# Side-chain swaps in a minibinder against a DjlA domain protein

The target is the co-chaperone DjlA N-terminal domain-containing protein from Fulvivirga.

Target sequence: MNRQLTLIKMYVLLVYADDIIDDKELVVGKRMAEYERITEDSLEREVETLRTIDHALLYKEVLQGMKQLDINIQVRFVAWLSIIANADGFMDEREWQLIYRLYSKDLHLPLADIMLKQKELKQYIKVSQKAA

Starting binder: LKIFVALEKELNEKEKSKYFKYLISIDDDEDFTDETEFKISKKFLKKYKIKNSEKILKKLKKLLQ

This is the structural model for those sequences.
Amino acid sequence: MNRQLTLIKMYVLLVYADDIIDDKELVVGKRMAEYERITEDSLEREVETLRTIDHALLYKEVLQGMKQLDINIQVRFVAWLSIIANADGFMDEREWQLIYRLYSKDLHLPLADIMLKQKELKQYIKVSQKAA
Amino acid sequence: LKIFVALEKELNEKEKSKYFKYLISIDDDEDFTDETEFKISKKFLKKYKIKNSEKILKKLKKLLQ
């Protein structure tokens, strides 16, 4: 639950930064939840609660939660954010700056590992969409 | 991805953030061989007019060998 809650917090920071919600980001978010074994009901409940939290505080909670996880999981979660942010082919400046700050400045994660994981996760999305 | 990693090490913080954005936007269907990484890196250096790009390209070209 701790890793899943941390991921949902990251998702809220990225997707619910303002009141403008992109449908394509929501679709990718559902794929992320399936992969990470987060039920739709749990995701909806946690998002509604987390949207009320100050985003500066929420970011600090994300950092604390991420630092308790293995580096491979941290890389995977950042890779999910990059896929979501690029869901419609246009990455909002605020979104990619958030992701860059998180992975590079605060967590010091390797770019190459994030790129490799992003490629792997994108393949999962393609296969899941085709099967559905 | 040794070429991409080598280029990243040559960039300052502002250039690194632009490089991250550039790299995560690449089409996933492409295989990243050393040659394609070098080609992509060369395009990035030219597009963003990176200082010392010729010196950097020499370093990257040595990794192809």

All structures and outcomes here are computed predictions, untested by experiment.

## Ser17Tyr, Lys21Arg and Leu23Ala

Swapping in Tyr17, Arg21 and Ala23 along helix 2 gives a far better predicted binder. Ser17 rested against target Trp96 and Tyr100; the longer tyrosine keeps the Tyr100 contact and hydrogen-bonds to target Glu93 and Gln97. Arg21 lies on Trp96, as lysine did, and adds a salt bridge to Glu93. Ala23 still touches target Leu111 and Met115. The new polar bonds plausibly contribute, though no swap is isolated. This variant becomes the template, the best design so far, on which further swaps are made.

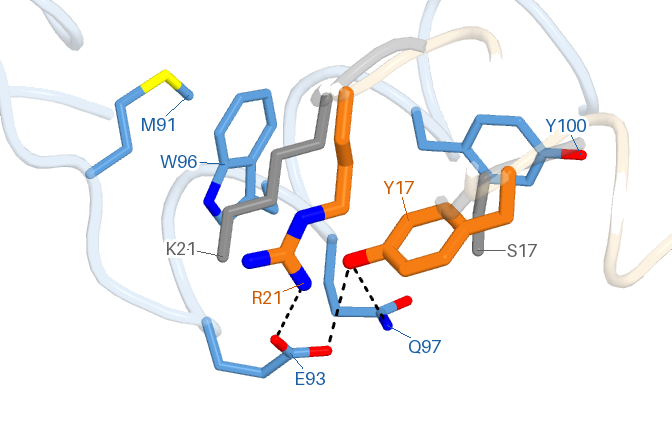
Ser17Tyr and Lys21Arg near target Glu93, Trp96 and Tyr100, with old side chains gray, new ones orange and target residues blue. These views use one predicted model apiece and draw its polar contacts as dashes; the description keeps to bonds found in a majority of the models.

## Phe4Tyr

Phe4Tyr, in helix 1, is expected to hurt greatly. Phenylalanine sits against target Ala112 and Met115, whereas the variant cannot be placed reliably. That nonpolar patch probably offers the added hydroxyl no partner.

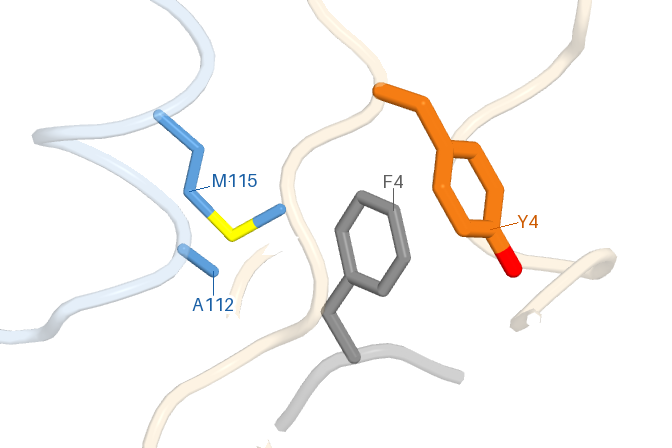
Phe4Tyr, laid onto the template's pose, beside target Ala112 and Met115.

## Glu8His and Glu13Arg

With Glu8His and Glu13Arg, the design is a much poorer predicted binder. Glu8 only grazes target Leu111, while Glu13 hydrogen-bonds to target Tyr100. Losing that bond or reversing the charge may matter, but the variant yields no dependable complex to examine.

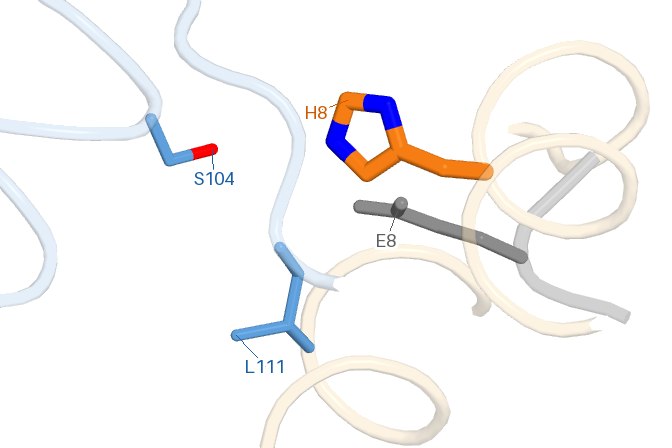
Glu8His, overlaid on the template's pose, near target Ser104 and Leu111.

## Leu1Met and Asp29Asn

The loop swaps Leu1Met and Asp29Asn are expected to hurt badly. In the template, Leu1 touches target Ala112 and Leu116, and Asp29 pairs with target Lys126. Neutral asparagine cannot keep that salt bridge, but the variant's placement is uncertain and either swap could be responsible.

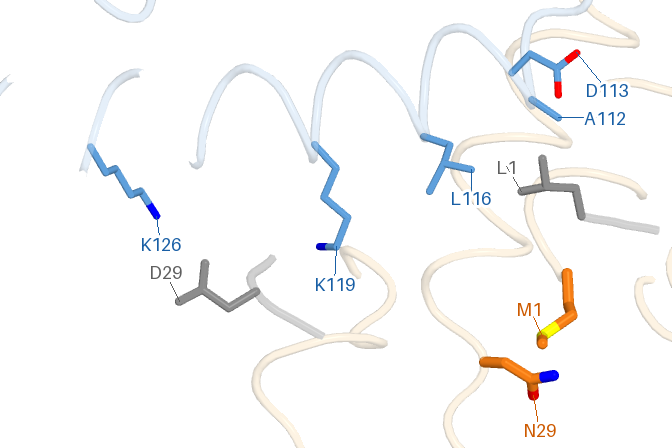
Leu1Met and Asp29Asn on the template's pose, with target Ala112, Leu116 and Lys126.

## Arg21Glu, Asp28Thr and Asp29Ala

Arg21Glu, Asp28Thr and Asp29Ala make a poorer predicted binder. Glu21 still lies on target Trp96, but faces target Glu93 with a like charge in place of a salt bridge. Ala29 gives up the bridge to target Lys126, although it and Thr28 bond to target Lys119 through the backbone. Binder Tyr17 also leaves target Gln97. Worse charge matching is a likely cause.

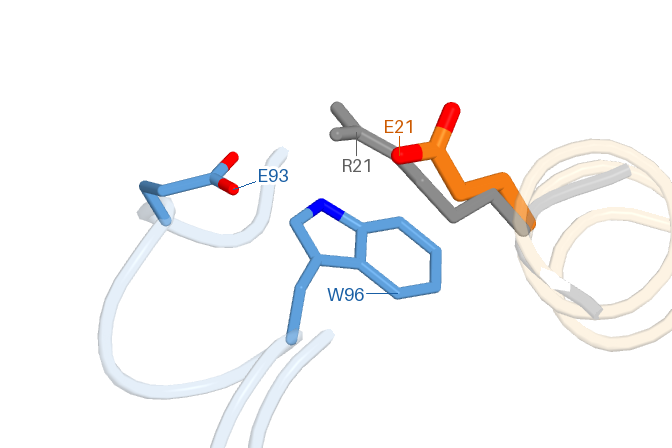
Arg21Glu beside target Glu93 and Trp96.

## Lys18Phe and Ala23Leu

Together, Lys18Phe and Ala23Leu are expected to hurt severely. Lys18 has no lasting target contact, Ala23 meets target Leu111 and Met115, and the variant finds no reliable fit. Leucine made those same contacts in the starting design, so its bulk is an incomplete explanation, and Phe18 may contribute.

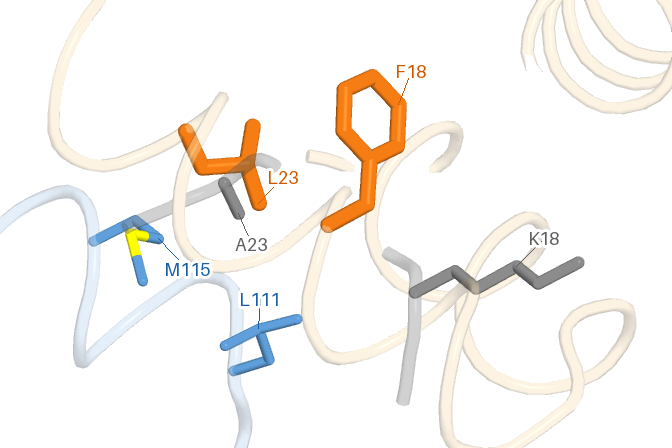
Ala23Leu and Lys18Phe, with target Leu111 and Met115.

## Ile24Leu and Leu64Met

Ile24Leu with Leu64Met is expected to help. Leu24 keeps isoleucine's contacts with target Ser82, Trp96 and Gln118, reaches target Leu111, Ile114 and Met115, and adds a backbone hydrogen bond to target Asn86. Binder Ser25 also bonds to Asn86 and Arg21 meets target Met91, though Tyr17 loses its bond to target Gln97.

Position 64, in helix 4, stays off the interface, so the likelier cause is that leucine, branching farther from the backbone, fills this hydrophobic pocket better. Both swaps enter the template.

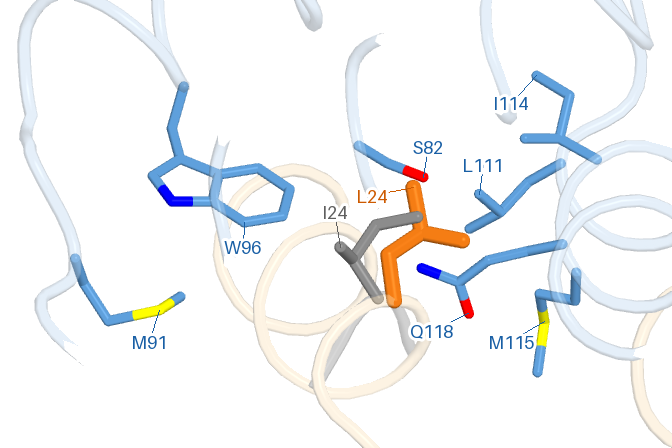
Ile24Leu among target Ser82, Trp96, Leu111, Ile114, Met115 and Gln118.

## Tyr17Ser, Ala23Arg and Glu30Pro

The variant carrying Tyr17Ser, Ala23Arg and Glu30Pro is a far poorer predicted binder. Ser17 trades tyrosine's contacts with target Glu93, Gln97 and Tyr100 for a hydrogen bond to target Trp96. Arg23 still meets target Met115, and Pro30 keeps the backbone bond to target Lys119. The binder shifts, however, parting its Glu13, Phe20 and Leu24 from target Lys105, Ile99 and Ile114, respectively. Both the missing ring and a bulky charge beside Met115 could unsettle helix 2.

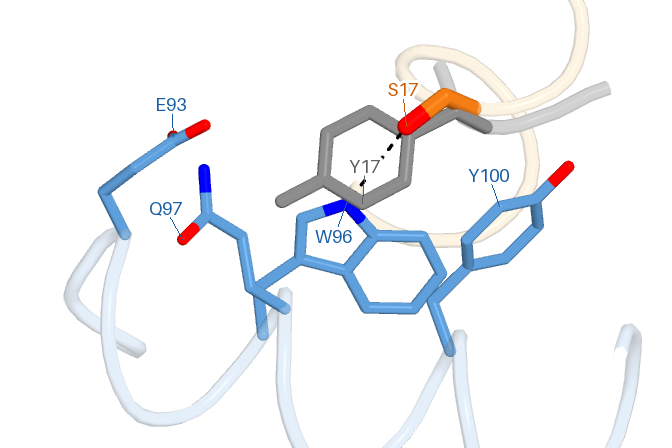
Tyr17Ser near target Glu93, Trp96, Gln97 and Tyr100.

## Ser25Val, Asp31Ser and Phe32Leu

Combining Ser25Val, Asp31Ser and Phe32Leu is expected to hurt substantially. Val25 leans on target Trp96, and both it and Leu24 lack the earlier bonds to target Asn86. Leu32 retains target Lys119 but loses the ring's contacts with target Met115 and Leu116. Asp31 hardly touched the target, so the other swaps seem more important.

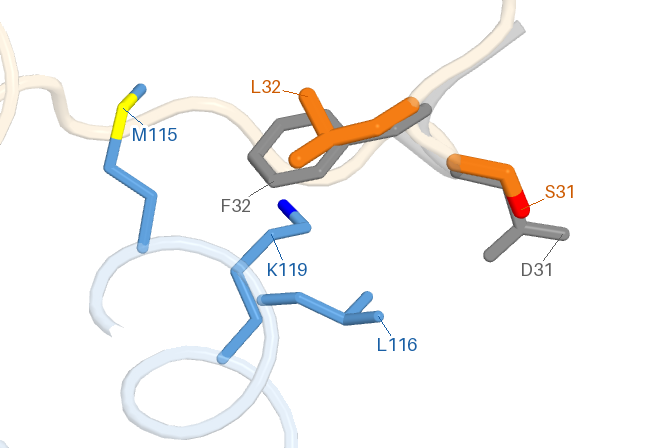
Phe32Leu and Asp31Ser, with target Met115, Leu116 and Lys119.

## Asp28Val

Asp28Val alone produces a better predicted binder. Either loop residue makes a backbone hydrogen bond to target Lys119, and binder Ser25 actually loses its bond to target Asn86. The contacts do not explain the gain. Val28 joins the template.

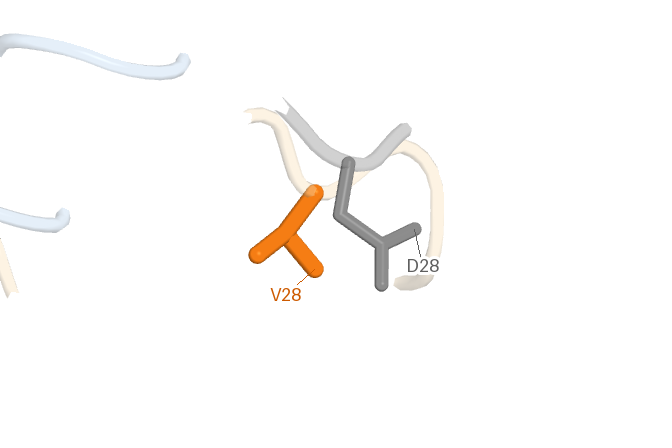
Asp28Val, with no target residue near enough to draw.

## Leu1Phe, Asp27Arg and Glu30Arg

Leu1Phe, Asp27Arg and Glu30Arg are expected to hurt greatly. Phe1 keeps target Ala112 and Leu116 but loses Asp113, and Arg27 drops a faint contact with target Lys122. Arg30 preserves the backbone bond to target Lys119, which gains a salt bridge from binder Asp31. Yet binder Ile26 and Val28 lose their backbone bonds to these lysines, suggesting that added positive charge disturbs the loop.

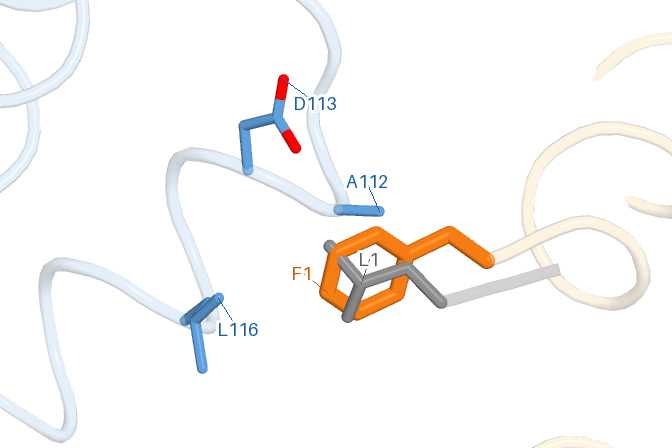
Leu1Phe beside target Ala112, Asp113 and Leu116.

## Leu1Val and Ser25Val

Pairing Leu1Val with Ser25Val leaves a much poorer predicted binder. Val1 exchanges target Asp113 for Met115, and position 25 goes from glancing contacts to a backbone bond with target Asn86. The cost may lie elsewhere: binder Phe20 loses target Ile99 and Tyr100, and binder Tyr19 loses target Leu111.

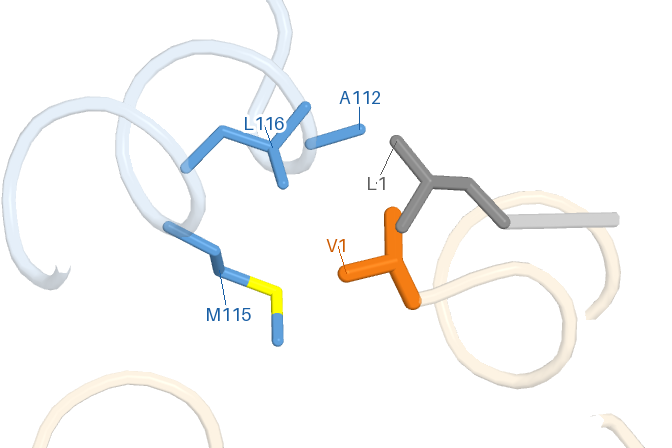
Leu1Val near target Ala112, Met115 and Leu116, with the old binder laid onto the new pose.

## Arg21Ala

On its own, Arg21Ala is expected to hurt severely. Arginine lies against target Met91 and Trp96 while pairing with target Glu93, and without it no trustworthy complex emerges. The earlier Glu21 variant kept the Trp96 contact and suffered less, on a different template, which hints that reach matters alongside charge.

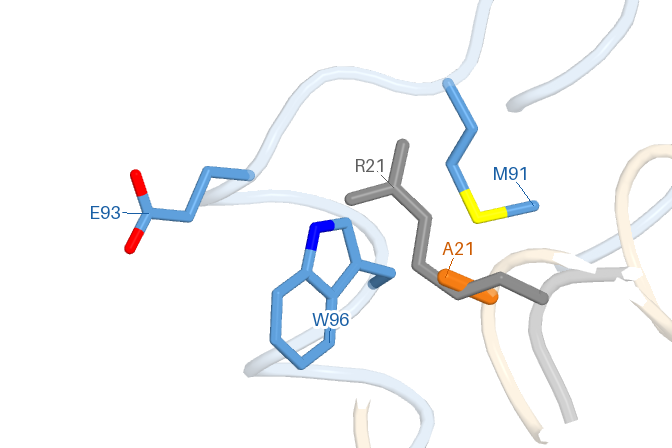
Arg21Ala with target Met91, Glu93 and Trp96.

## Phe4Met and Glu13Ile

Phe4Met plus Glu13Ile yields a far poorer predicted binder. Met4 preserves the contacts with target Ala112 and Met115. Ile13 replaces glutamate's bonds to target Tyr100 and Lys105 with nonpolar contacts on target Trp96 and Tyr100. The binder moves, gaining contacts through its Glu8 and Lys16 but pulling Tyr17 from its partners. Glu13 may therefore help hold helix 2 in register.

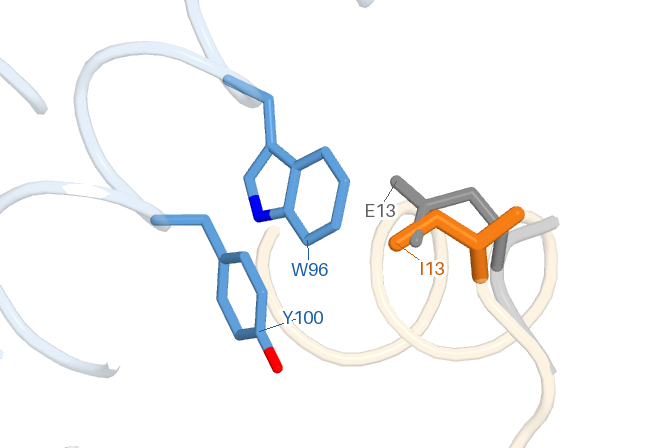
Glu13Ile near target Trp96 and Tyr100, with the old binder superposed on the new pose.

## Lys16Met, Ile26Asp and Phe32Lys

As a set, Lys16Met, Ile26Asp and Phe32Lys are expected to hurt badly. In the template, Lys16 brushes target Tyr100, Ile26 has a backbone bond to target Lys122, and Phe32 covers target Met115, Leu116 and Lys119. Lysine seems ill suited to that greasy, positively edged patch, though the variant's position is too uncertain to tell.

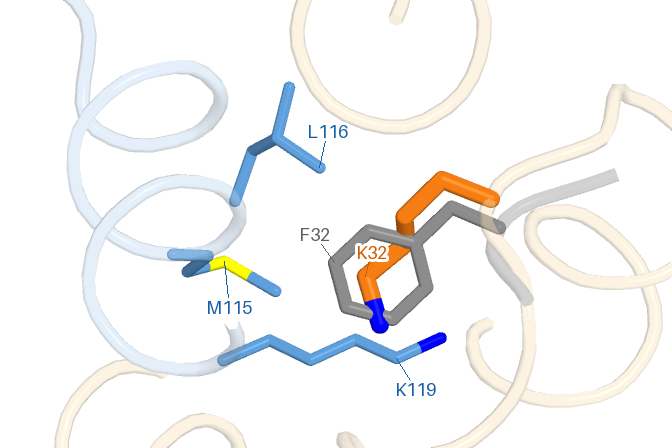
Phe32Lys beside target Met115, Leu116 and Lys119.

## Phe20Ser and Ser25Val

After Phe20Ser and Ser25Val, the design is a much poorer predicted binder, with no settled placement. Phe20 nestles among target Trp96, Ile99, Tyr100, Tyr103 and Leu111, a hollow that small, polar serine probably cannot fill. Ser25 touches the target only lightly, but Val25 appears in two other poor variants and may share the blame.

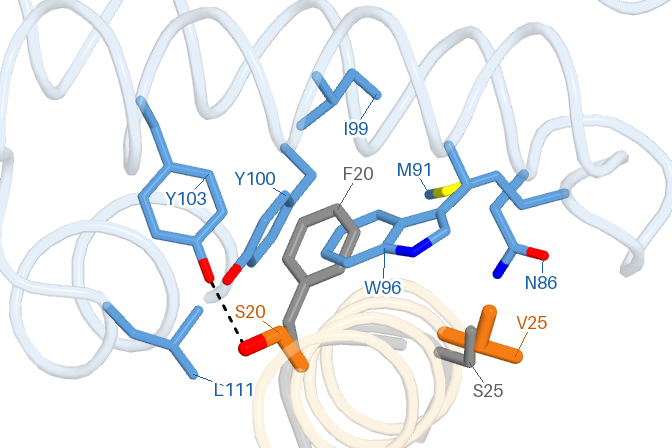
Phe20Ser and Ser25Val among target Asn86, Trp96, Ile99, Tyr100, Tyr103 and Leu111.

## What the target wants

The best design carries Ser17Tyr, Lys21Arg, Leu23Ala, Ile24Leu, Asp28Val and Leu64Met. It is a far better predicted binder than the start, with a confidently modelled interface.

Final binder: LKIFVALEKELNEKEKYKYFRYALSIDVDEDFTDETEFKISKKFLKKYKIKNSEKILKKLKKLMQ

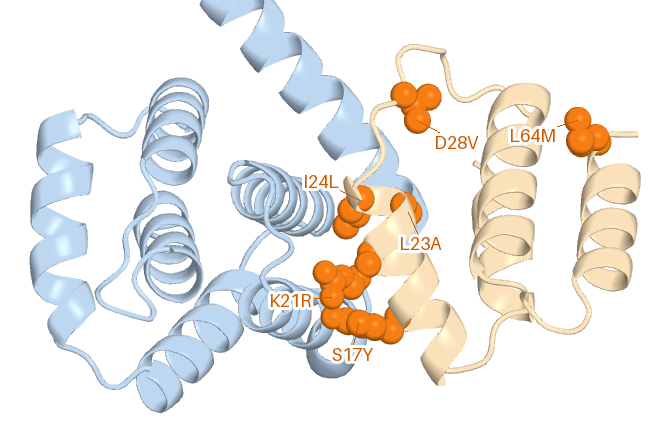
The final complex, with the target pale blue, the binder pale orange and the changed side chains as orange spheres.

The predictions favor a hydrophobic center on binder helix 2: an aromatic Phe20, leucine at 24 and, less certainly, a small residue at 23. Around it they favor side chains that make polar bonds, with Arg21 and Tyr17 engaging target Glu93, and Glu13 engaging target Tyr100 and Lys105. Nonpolar Leu1, Phe4 and Phe32 cover the target patch of Ala112, Met115 and Leu116. The binder loop meets the target's lysines through backbone bonds and Asp29, with valine preferred to aspartate at 28.

Single swaps argue against a hydroxyl on binder Phe4 and against trimming Arg21 to alanine. Combined swaps warn more tentatively against negative charge at 21, positive charge in the loop, valine at 25, replacing Leu1 or Glu13, and removing the rings at 17, 20 or 32.